The surface this binder covers lies on the ribosomal silencing factor RsfS from Spirochaetota. It takes in the face of a few strands, the loops around them and a short helical stretch, with a mixture of aromatic, aliphatic and charged side chains. Our binder is a small protein of 87 residues. Every structure and outcome here is computed from modelled interfaces, and none is measured.

Target sequence: MAEKKLTKIEKQEIIKDACELAKLLDSKKGIDLVLLDVEKLTPIADVFLIVSSESFTHSKALEDYSMNLLEEKGYKRMNKANIFPENPWILLDYGPIIIHIFMKEARDYYELHKLWYDAEKIEF

Starting binder: MEVEVSKQEFAEQLGMGGLSDEELERFLQALSDDVLAQNAVVFARAVVFPDGEEHPTSAVVVEHNEEGIVVYIYDEDGERIATLRLR

The predicted pose of the binder on its target:
Amino acid sequence: MAEKKLTKIEKQEIIKDACELAKLLDSKKGIDLVLLDVEKLTPIADVFLIVSSESFTHSKALEDYSMNLLEEKGYKRMNKANIFPENPWILLDYGPIIIHIFMKEARDYYELHKLWYDAEKIEF
Amino acid sequence: MEVEVSKQEFAEQLGMGGLSDEELERFLQALSDDVLAQNAVVFARAVVFPDGEEHPTSAVVVEHNEEGIVVYIYDEDGERIATLRLR
């Protein structure tokens, strides 16, 4: 009983933090930003944040904003930060929150607009 | 540990569902080995080591062969701790 209540409270905090991140990245000109509740779809995370960038430099900036916000809130990154200057698909793995940053040109060229259309969207 | 997974299942678990086989193949083949390796570690964390145990990954090597993409994951001692076969 107590663990279920704490788990539900933790889920609410995860969603709150993800919404705050989504608003931040939107303010930093992230493109086509979507926040998804994926708890029932994959064991990897509770929430996916998906955003596109205008350039590789913009992708790095969105990554840095994400790192700064989530680490300030106590999340620990579980994968290495991107060091490759031309990375069309940056993944930030923060455990319950995973951020996907796609270069928009790659997203358009590879027709990635179809991603996650079946998942439950979270309003932010 | 040895895990065989289709490219579609790999993509779906990472939240990239909805692509045709051809669309997914073009995208994965356009990624550098380093980018693919880096992102395959995310899959490995959740699917290969589902108990949430920390696995100190030291290196990741990607190979392409006739059967698909193979990702080898090594620990700090140089021991191979996982092999992912993306078919």

## Trial 1

After R26Y, Q38D and A46K, the binder likely binds more loosely. In the starting design, Arg26 rests on the target's Tyr110, Gln38 hydrogen-bonds to the backbone of its Lys80, and Ala46 sits against its Ile44. The variant cannot be placed reliably, so we have no new contacts to explain the result. We keep the starting design.

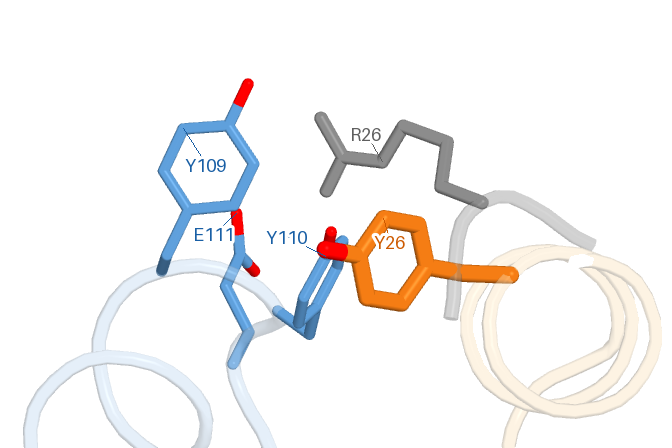
R26Y, overlaid on the earlier pose near the target's Tyr109, Tyr110 and Glu111, with the old side chain gray, the new one orange and target residues blue. In every panel, a dashed line is a polar contact in that particular model; the description keeps to bonds found in a majority of the models.

## Trial 2

We try N39L, V42I and E76D, and binding rises sharply, per the model. Leu39 gives up asparagine's hydrogen bond to the backbone of the target's Trp89 but still lies against Trp89 and Leu91. Ile42, slightly larger than valine, keeps the target's Leu91 and Asp93, leaves Asn79, and reaches Ile44 and Ile98. Asp76 forms a new salt bridge with the target's Lys80.

A better hydrophobic fit over the strands is a plausible reason, though the whole pose also shifts and no edit is isolated. All three carry forward into the best design so far.

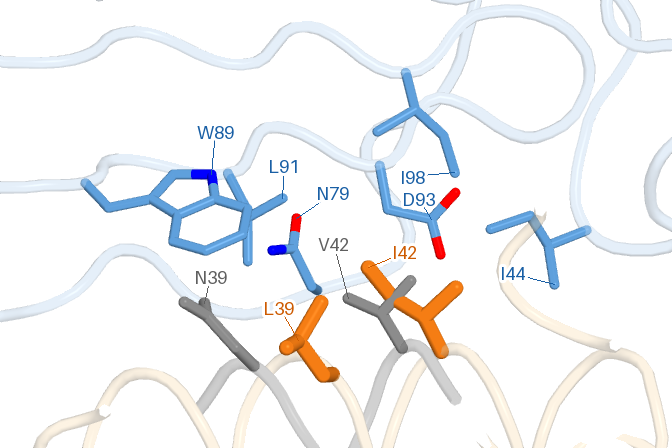
V42I and N39L among the target's Ile44, Trp89, Leu91, Asp93 and Ile98.

## Trial 3

M16K, R45Y and V47W are predicted to strongly disfavor binding. Met16 had nestled against the target's Leu115 and Trp116, while Val47 only grazed its Pro43. Arg45 had bonded to the backbone of the target's Ile44, leaned on Met78 and paired with Asp93. No dependable pose emerges, but charging a hydrophobic contact and removing a salt bridge could both hurt. We discard the edits.

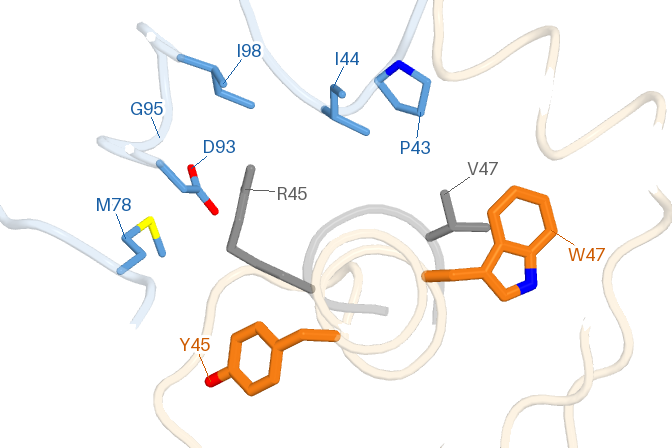
R45Y and V47W, overlaid on the earlier pose near the target's Pro43, Ile44, Met78 and Asp93.

## Trial 4

If the binder takes L14A, F27I and L31Y, it is expected to bind much less strongly. Ala14 keeps a backbone hydrogen bond to the target's Trp116 but loses leucine's contact with Ile44. Ile27 holds nothing steadily, where phenylalanine touched the target's Trp89, Tyr110 and Leu115. Tyr31 stays on the target's Tyr110 and trades Trp89 for Leu112 and Leu115, which apparently cannot make up for the lost packing. None is kept.

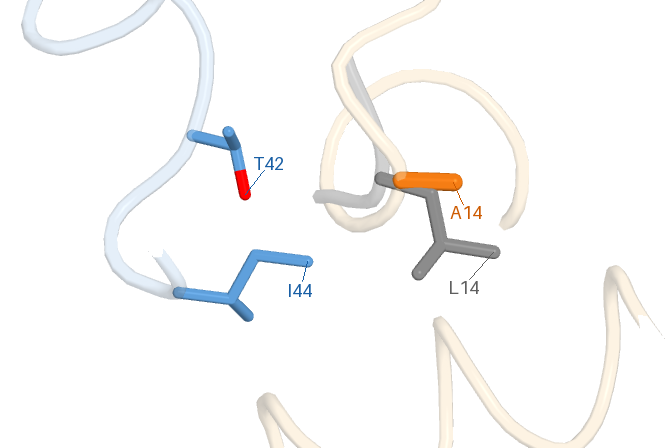
L14A beside the target's Thr42 and Ile44.

## Trial 5

As for Q13S, Q38N and I42T, the modelled binder ends up binding worse. Ser13 retains the backbone bond to the target's Thr42 but leaves Pro43. Gln38 had been hydrogen-bonding to the target's Asn79, Asn82 and Lys80 backbone, and the shorter asparagine loses those bonds. Of isoleucine's partners on the target, Thr42 in the binder keeps only Ile44. Each side chain shrinks, and the lost reach probably matters, so we leave these behind.

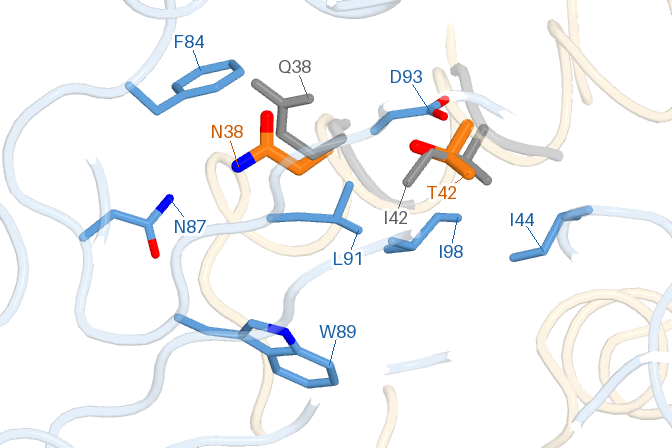
Q38N and I42T near the target's Ile44, Asn87, Trp89, Leu91 and Ile98.

## Trial 6

After L31F, V35E and R45N, the binder likely binds far more loosely, and its placement is uncertain. Leu31 and Val35 had both covered the target's Trp89, a ring that may be a poor neighbor for glutamate. Asparagine at 45 also lacks the charge to pair with the target's Asp93. The best design so far stands.

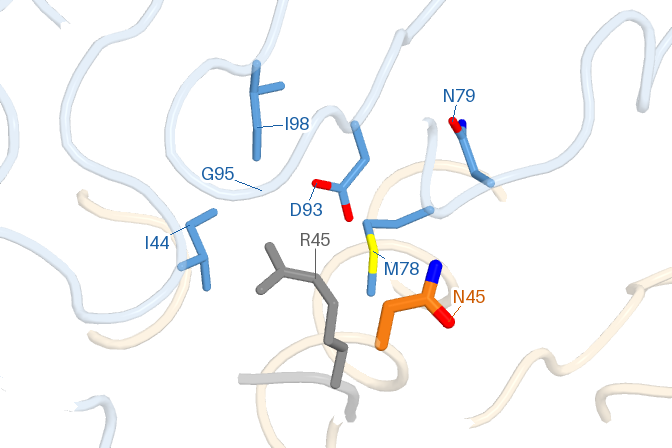
R45N near the target's Ile44, Met78 and Asp93.

## Trial 7

With E12F and Q38L, binding drops steeply, per the model. Position 12 merely brushes the target's Leu41, before and after. Leu38 lies against the target's Asn79 and Leu91, but its side chain cannot make glutamine's hydrogen bonds, and the binder's Leu39 slips off the target's Trp89. Losing those polar links is the likelier cause. Neither edit stays.

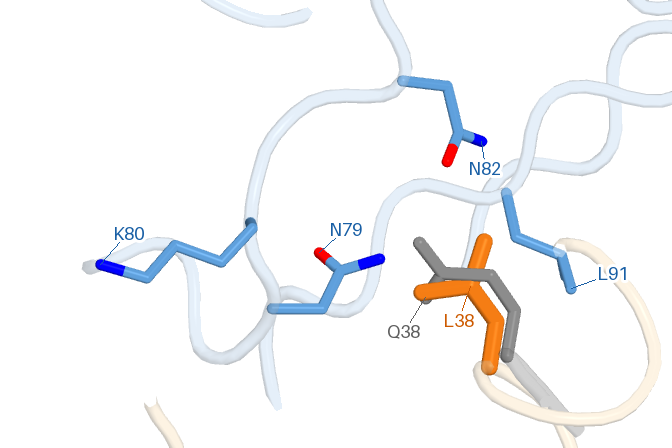
Q38L among the target's Asn79, Lys80, Asn82 and Leu91.

## Trial 8

L31F and D34E weigh heavily against predicted binding. Phe31 touches the target's Trp89 and Tyr110, just as leucine did, while Glu34 moves from the target's Phe84 to Pro85. Nearby, the binder's Phe27 loses Trp89, and its Leu19 and Glu23 both lose the target's Lys114. The larger ring may displace its neighbors, though we cannot separate the edits. Both are dropped.

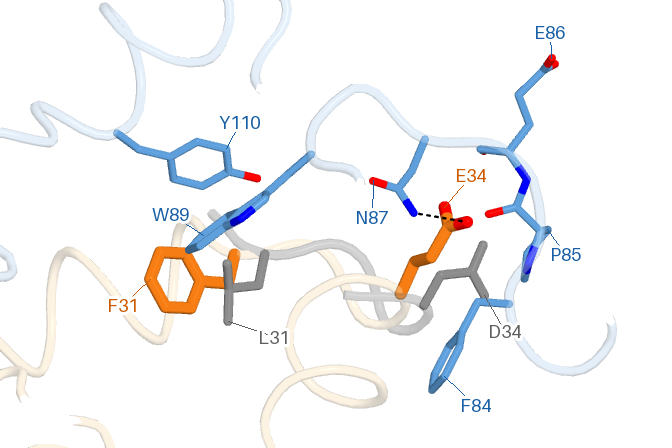
L31F and D34E near the target's Phe84, Pro85, Trp89 and Tyr110.

## Trial 9

Given Q8R, G18R and D34V, the binder is predicted to bind more strongly. Position 8 has no lasting contact either way. Where glycine only skimmed the target's Tyr117, Arg18 lies along it and forms a salt bridge with Asp118. Val34 keeps the target's Phe84 and adds Asn87, putting a nonpolar group beside the ring in place of a charge.

The binder's Gln38 also changes partners, now bonding to the target's Asn87 and Trp89 backbone. Any of these gains could contribute, and all three edits join the best design so far.

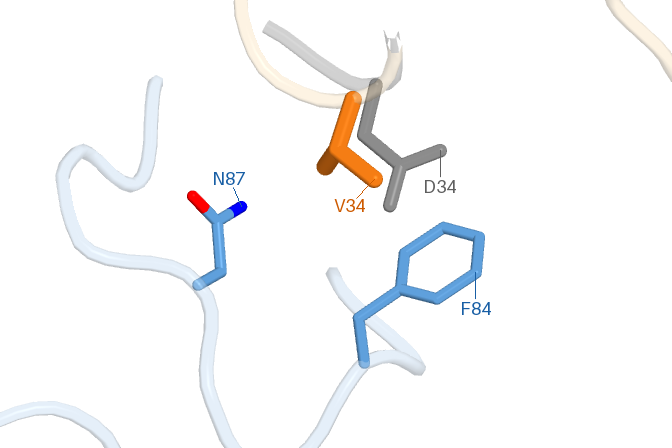
D34V beside the target's Phe84 and Asn87.

## Trial 10

As for L19D and R45M, the binder ends up binding much worse in the prediction. Asp19 abandons leucine's contacts with the target's Lys114 and Leu115. Met45 scarcely reaches the target's Met78 and Asp93, having lost arginine's hydrogen bond and salt bridge. The binder's Arg18 loses its pairing with the target's Asp118 too. Both ends of the interface seem to suffer, and we keep neither edit.

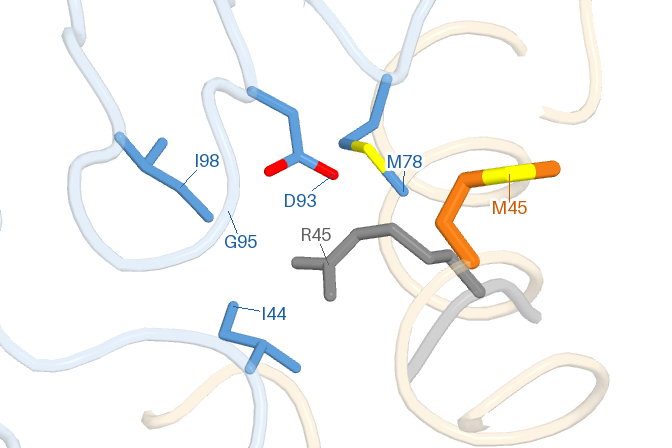
R45M near the target's Ile44, Met78 and Asp93.

## Trial 11

After M16G, E23K and L39D, the binder likely binds far more loosely. With no trustworthy pose, we can only reason from the old contacts. Gly16 has no side chain to offer the target's Leu115 and Trp116, Lys23 would face its former salt-bridge partner Lys114 with a like charge, and Asp39 would put a charge against the target's Leu91. All are set aside.

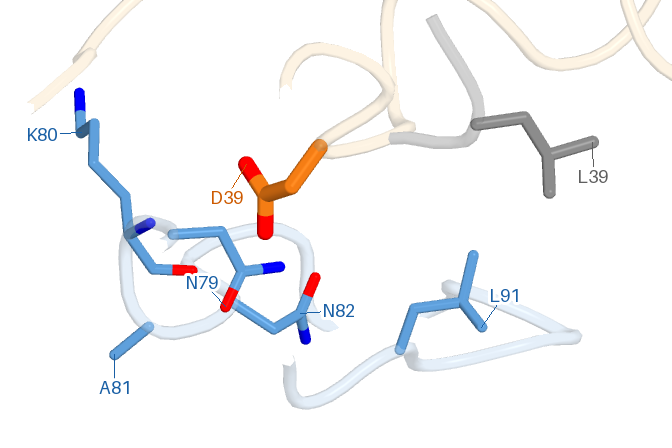
L39D, overlaid on the earlier pose near the target's Asn79, Lys80, Asn82 and Leu91.

## Trial 12

We try F27L and A30M, and binding holds about steady, per the model. Leu27 keeps the target's Tyr110 but lets go of Trp89 and Leu115. Met30 touches the target's Tyr109, where alanine also touched Tyr110. The binder's Leu31 regains the target's Trp89, which may offset these losses. With no clear gain, we stay with Phe27 and Ala30.

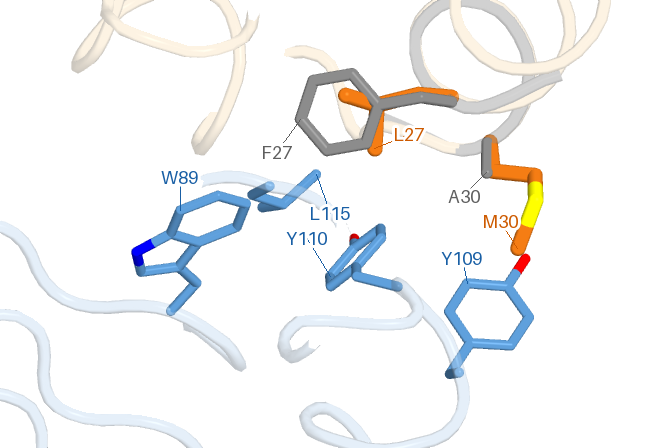
F27L and A30M among the target's Trp89, Tyr109, Tyr110 and Leu115.

## Trial 13

F27L together with Q38E disfavors binding in the model. Leu27 behaves as it did in the previous trial, so suspicion falls on Glu38. Glutamine bonded to the target's Asn87 and the backbone of Trp89 and Leu91, whereas glutamate bonds only to Asn79. It has a similar length but cannot donate hydrogen bonds, which may explain the difference. We keep neither edit.

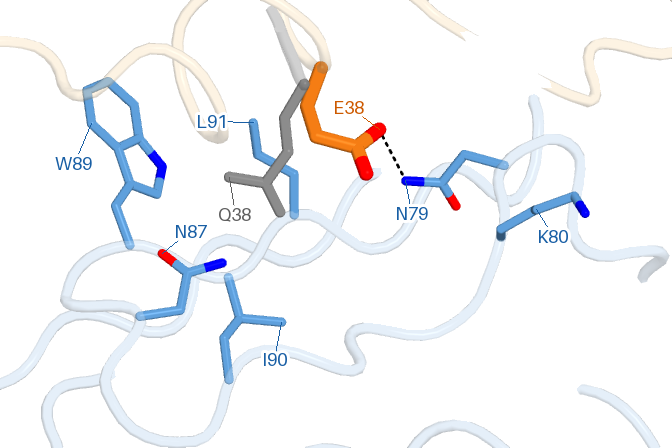
Q38E among the target's Asn79, Asn87, Trp89 and Leu91.

## Trial 14

If we make G15A and R45K, the binder is expected to bind much less strongly. Ala15 presses on the target's Leu41, Thr42 and Phe48, where glycine made only glancing contacts. Lys45 preserves arginine's partners, including the salt bridge to the target's Asp93, and adds a bond to the Gly95 backbone. The binder's Leu14 does lose the target's Ile44, perhaps through crowding at 15, but the contacts do not really explain so large a fall. The edits are discarded.

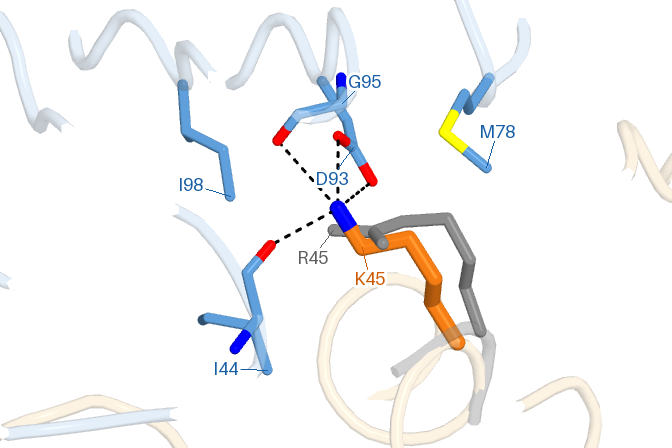
R45K among the target's Ile44, Met78, Asp93 and Gly95.

## Trial 15

As for Q38V and V41A, the modelled binder ends up binding worse. Val38 still touches the target's Leu91 but makes none of glutamine's hydrogen bonds. Ala41 gives up only a faint contact with the target's Asn79, so position 38 seems the likelier source of the decline. The best design so far is unchanged.

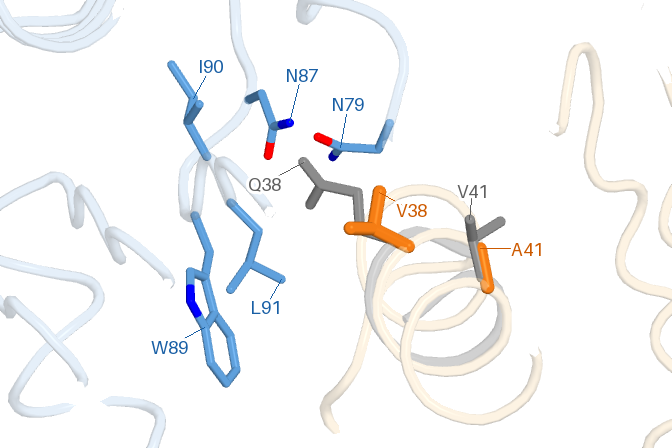
Q38V and V41A near the target's Asn79, Asn87, Trp89 and Leu91.

## Trial 16

After L31I, A46P and E54G, the binder likely binds much more loosely. Ile31 keeps leucine's contact with the target's Tyr110, although the binder's Phe27 loses it. Pro46 leaves the target's Ile44, and proline this late in a helix may distort it. Gly54 forfeits glutamate's salt bridge to the target's Lys76. The blame could be shared, and none carries forward.

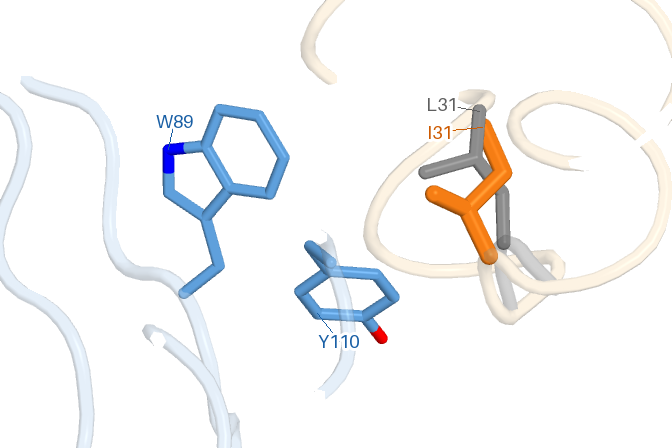
L31I beside the target's Trp89 and Tyr110.

## Trial 17

With R26K and Q38G, binding drops, per the model. Arg26 had paired with the target's Glu111, while sitting near the like-charged Lys114, and lysine finds no stable partner. Gly38 loses glutamine's hydrogen bonds and hardly meets the target's Leu91. Either loss could account for the result, so we retain both earlier residues.

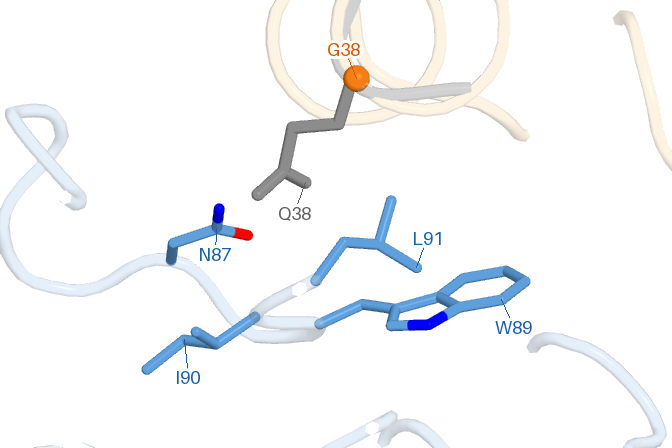
Q38G near the target's Asn87, Trp89 and Leu91.

## Trial 18

D33P and V35P are predicted to favor binding. Position 33 has no persistent target contact before or after, and Pro35 rests on the target's Pro88 and Trp89 as valine did. The gains come elsewhere: the binder's Leu31 and Leu39 both return to the target's Trp89, and its Thr57 forms a backbone-to-backbone hydrogen bond with the target's Lys80. Prolines can suit the first turn of a helix, and these may steady the start of the binder's third helix. Both are kept.

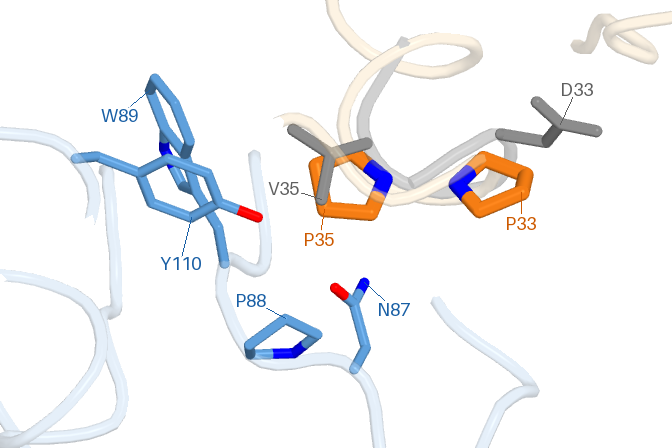
V35P and D33P near the target's Asn87, Pro88, Trp89 and Tyr110.

## What the predictions favor

The design from trial 18 is the best overall, with a confidently modelled interface and predicted binding far better than at the start. It carries Q8R, G18R, D33P, D34V, V35P, N39L, V42I and E76D.

Final binder: MEVEVSKREFAEQLGMGRLSDEELERFLQALSPVPLAQLAVIFARAVVFPDGEEHPTSAVVVEHNEEGIVVYIYDDDGERIATLRLR

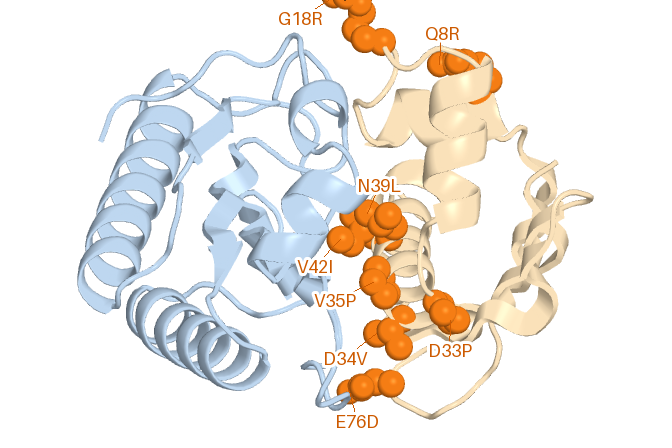
The final complex, with the target pale blue, the binder pale orange and side chains that differ from the start as orange spheres.

Because the edits came in groups, each preference is an inference. The predictions favor a hydrophobic core in which the binder's Phe27, Leu31, Pro35 and Leu39 surround the target's Trp89, and Ile42 fits among its Ile44, Leu91 and Ile98. Leucine at 27 seems tolerable, while every variant replacing Leu31 fares far worse. Around that core, they favor Leu14 on the target's Ile44, Met16 and Leu19 on its Leu115, Val34 on its Phe84, and prolines at the start of the third helix.

They also favor particular polar side chains: glutamine at 38, with its reach and hydrogen-bonding amide, and Arg45, Arg18, Glu23 and Arg26 opposite the target's Asp93, Asp118, Lys114 and Glu111, respectively. They argue against charging the hydrophobic positions, shortening the side chains at 14 and 42, or replacing Gln38 or Arg45, even with a close chemical relative.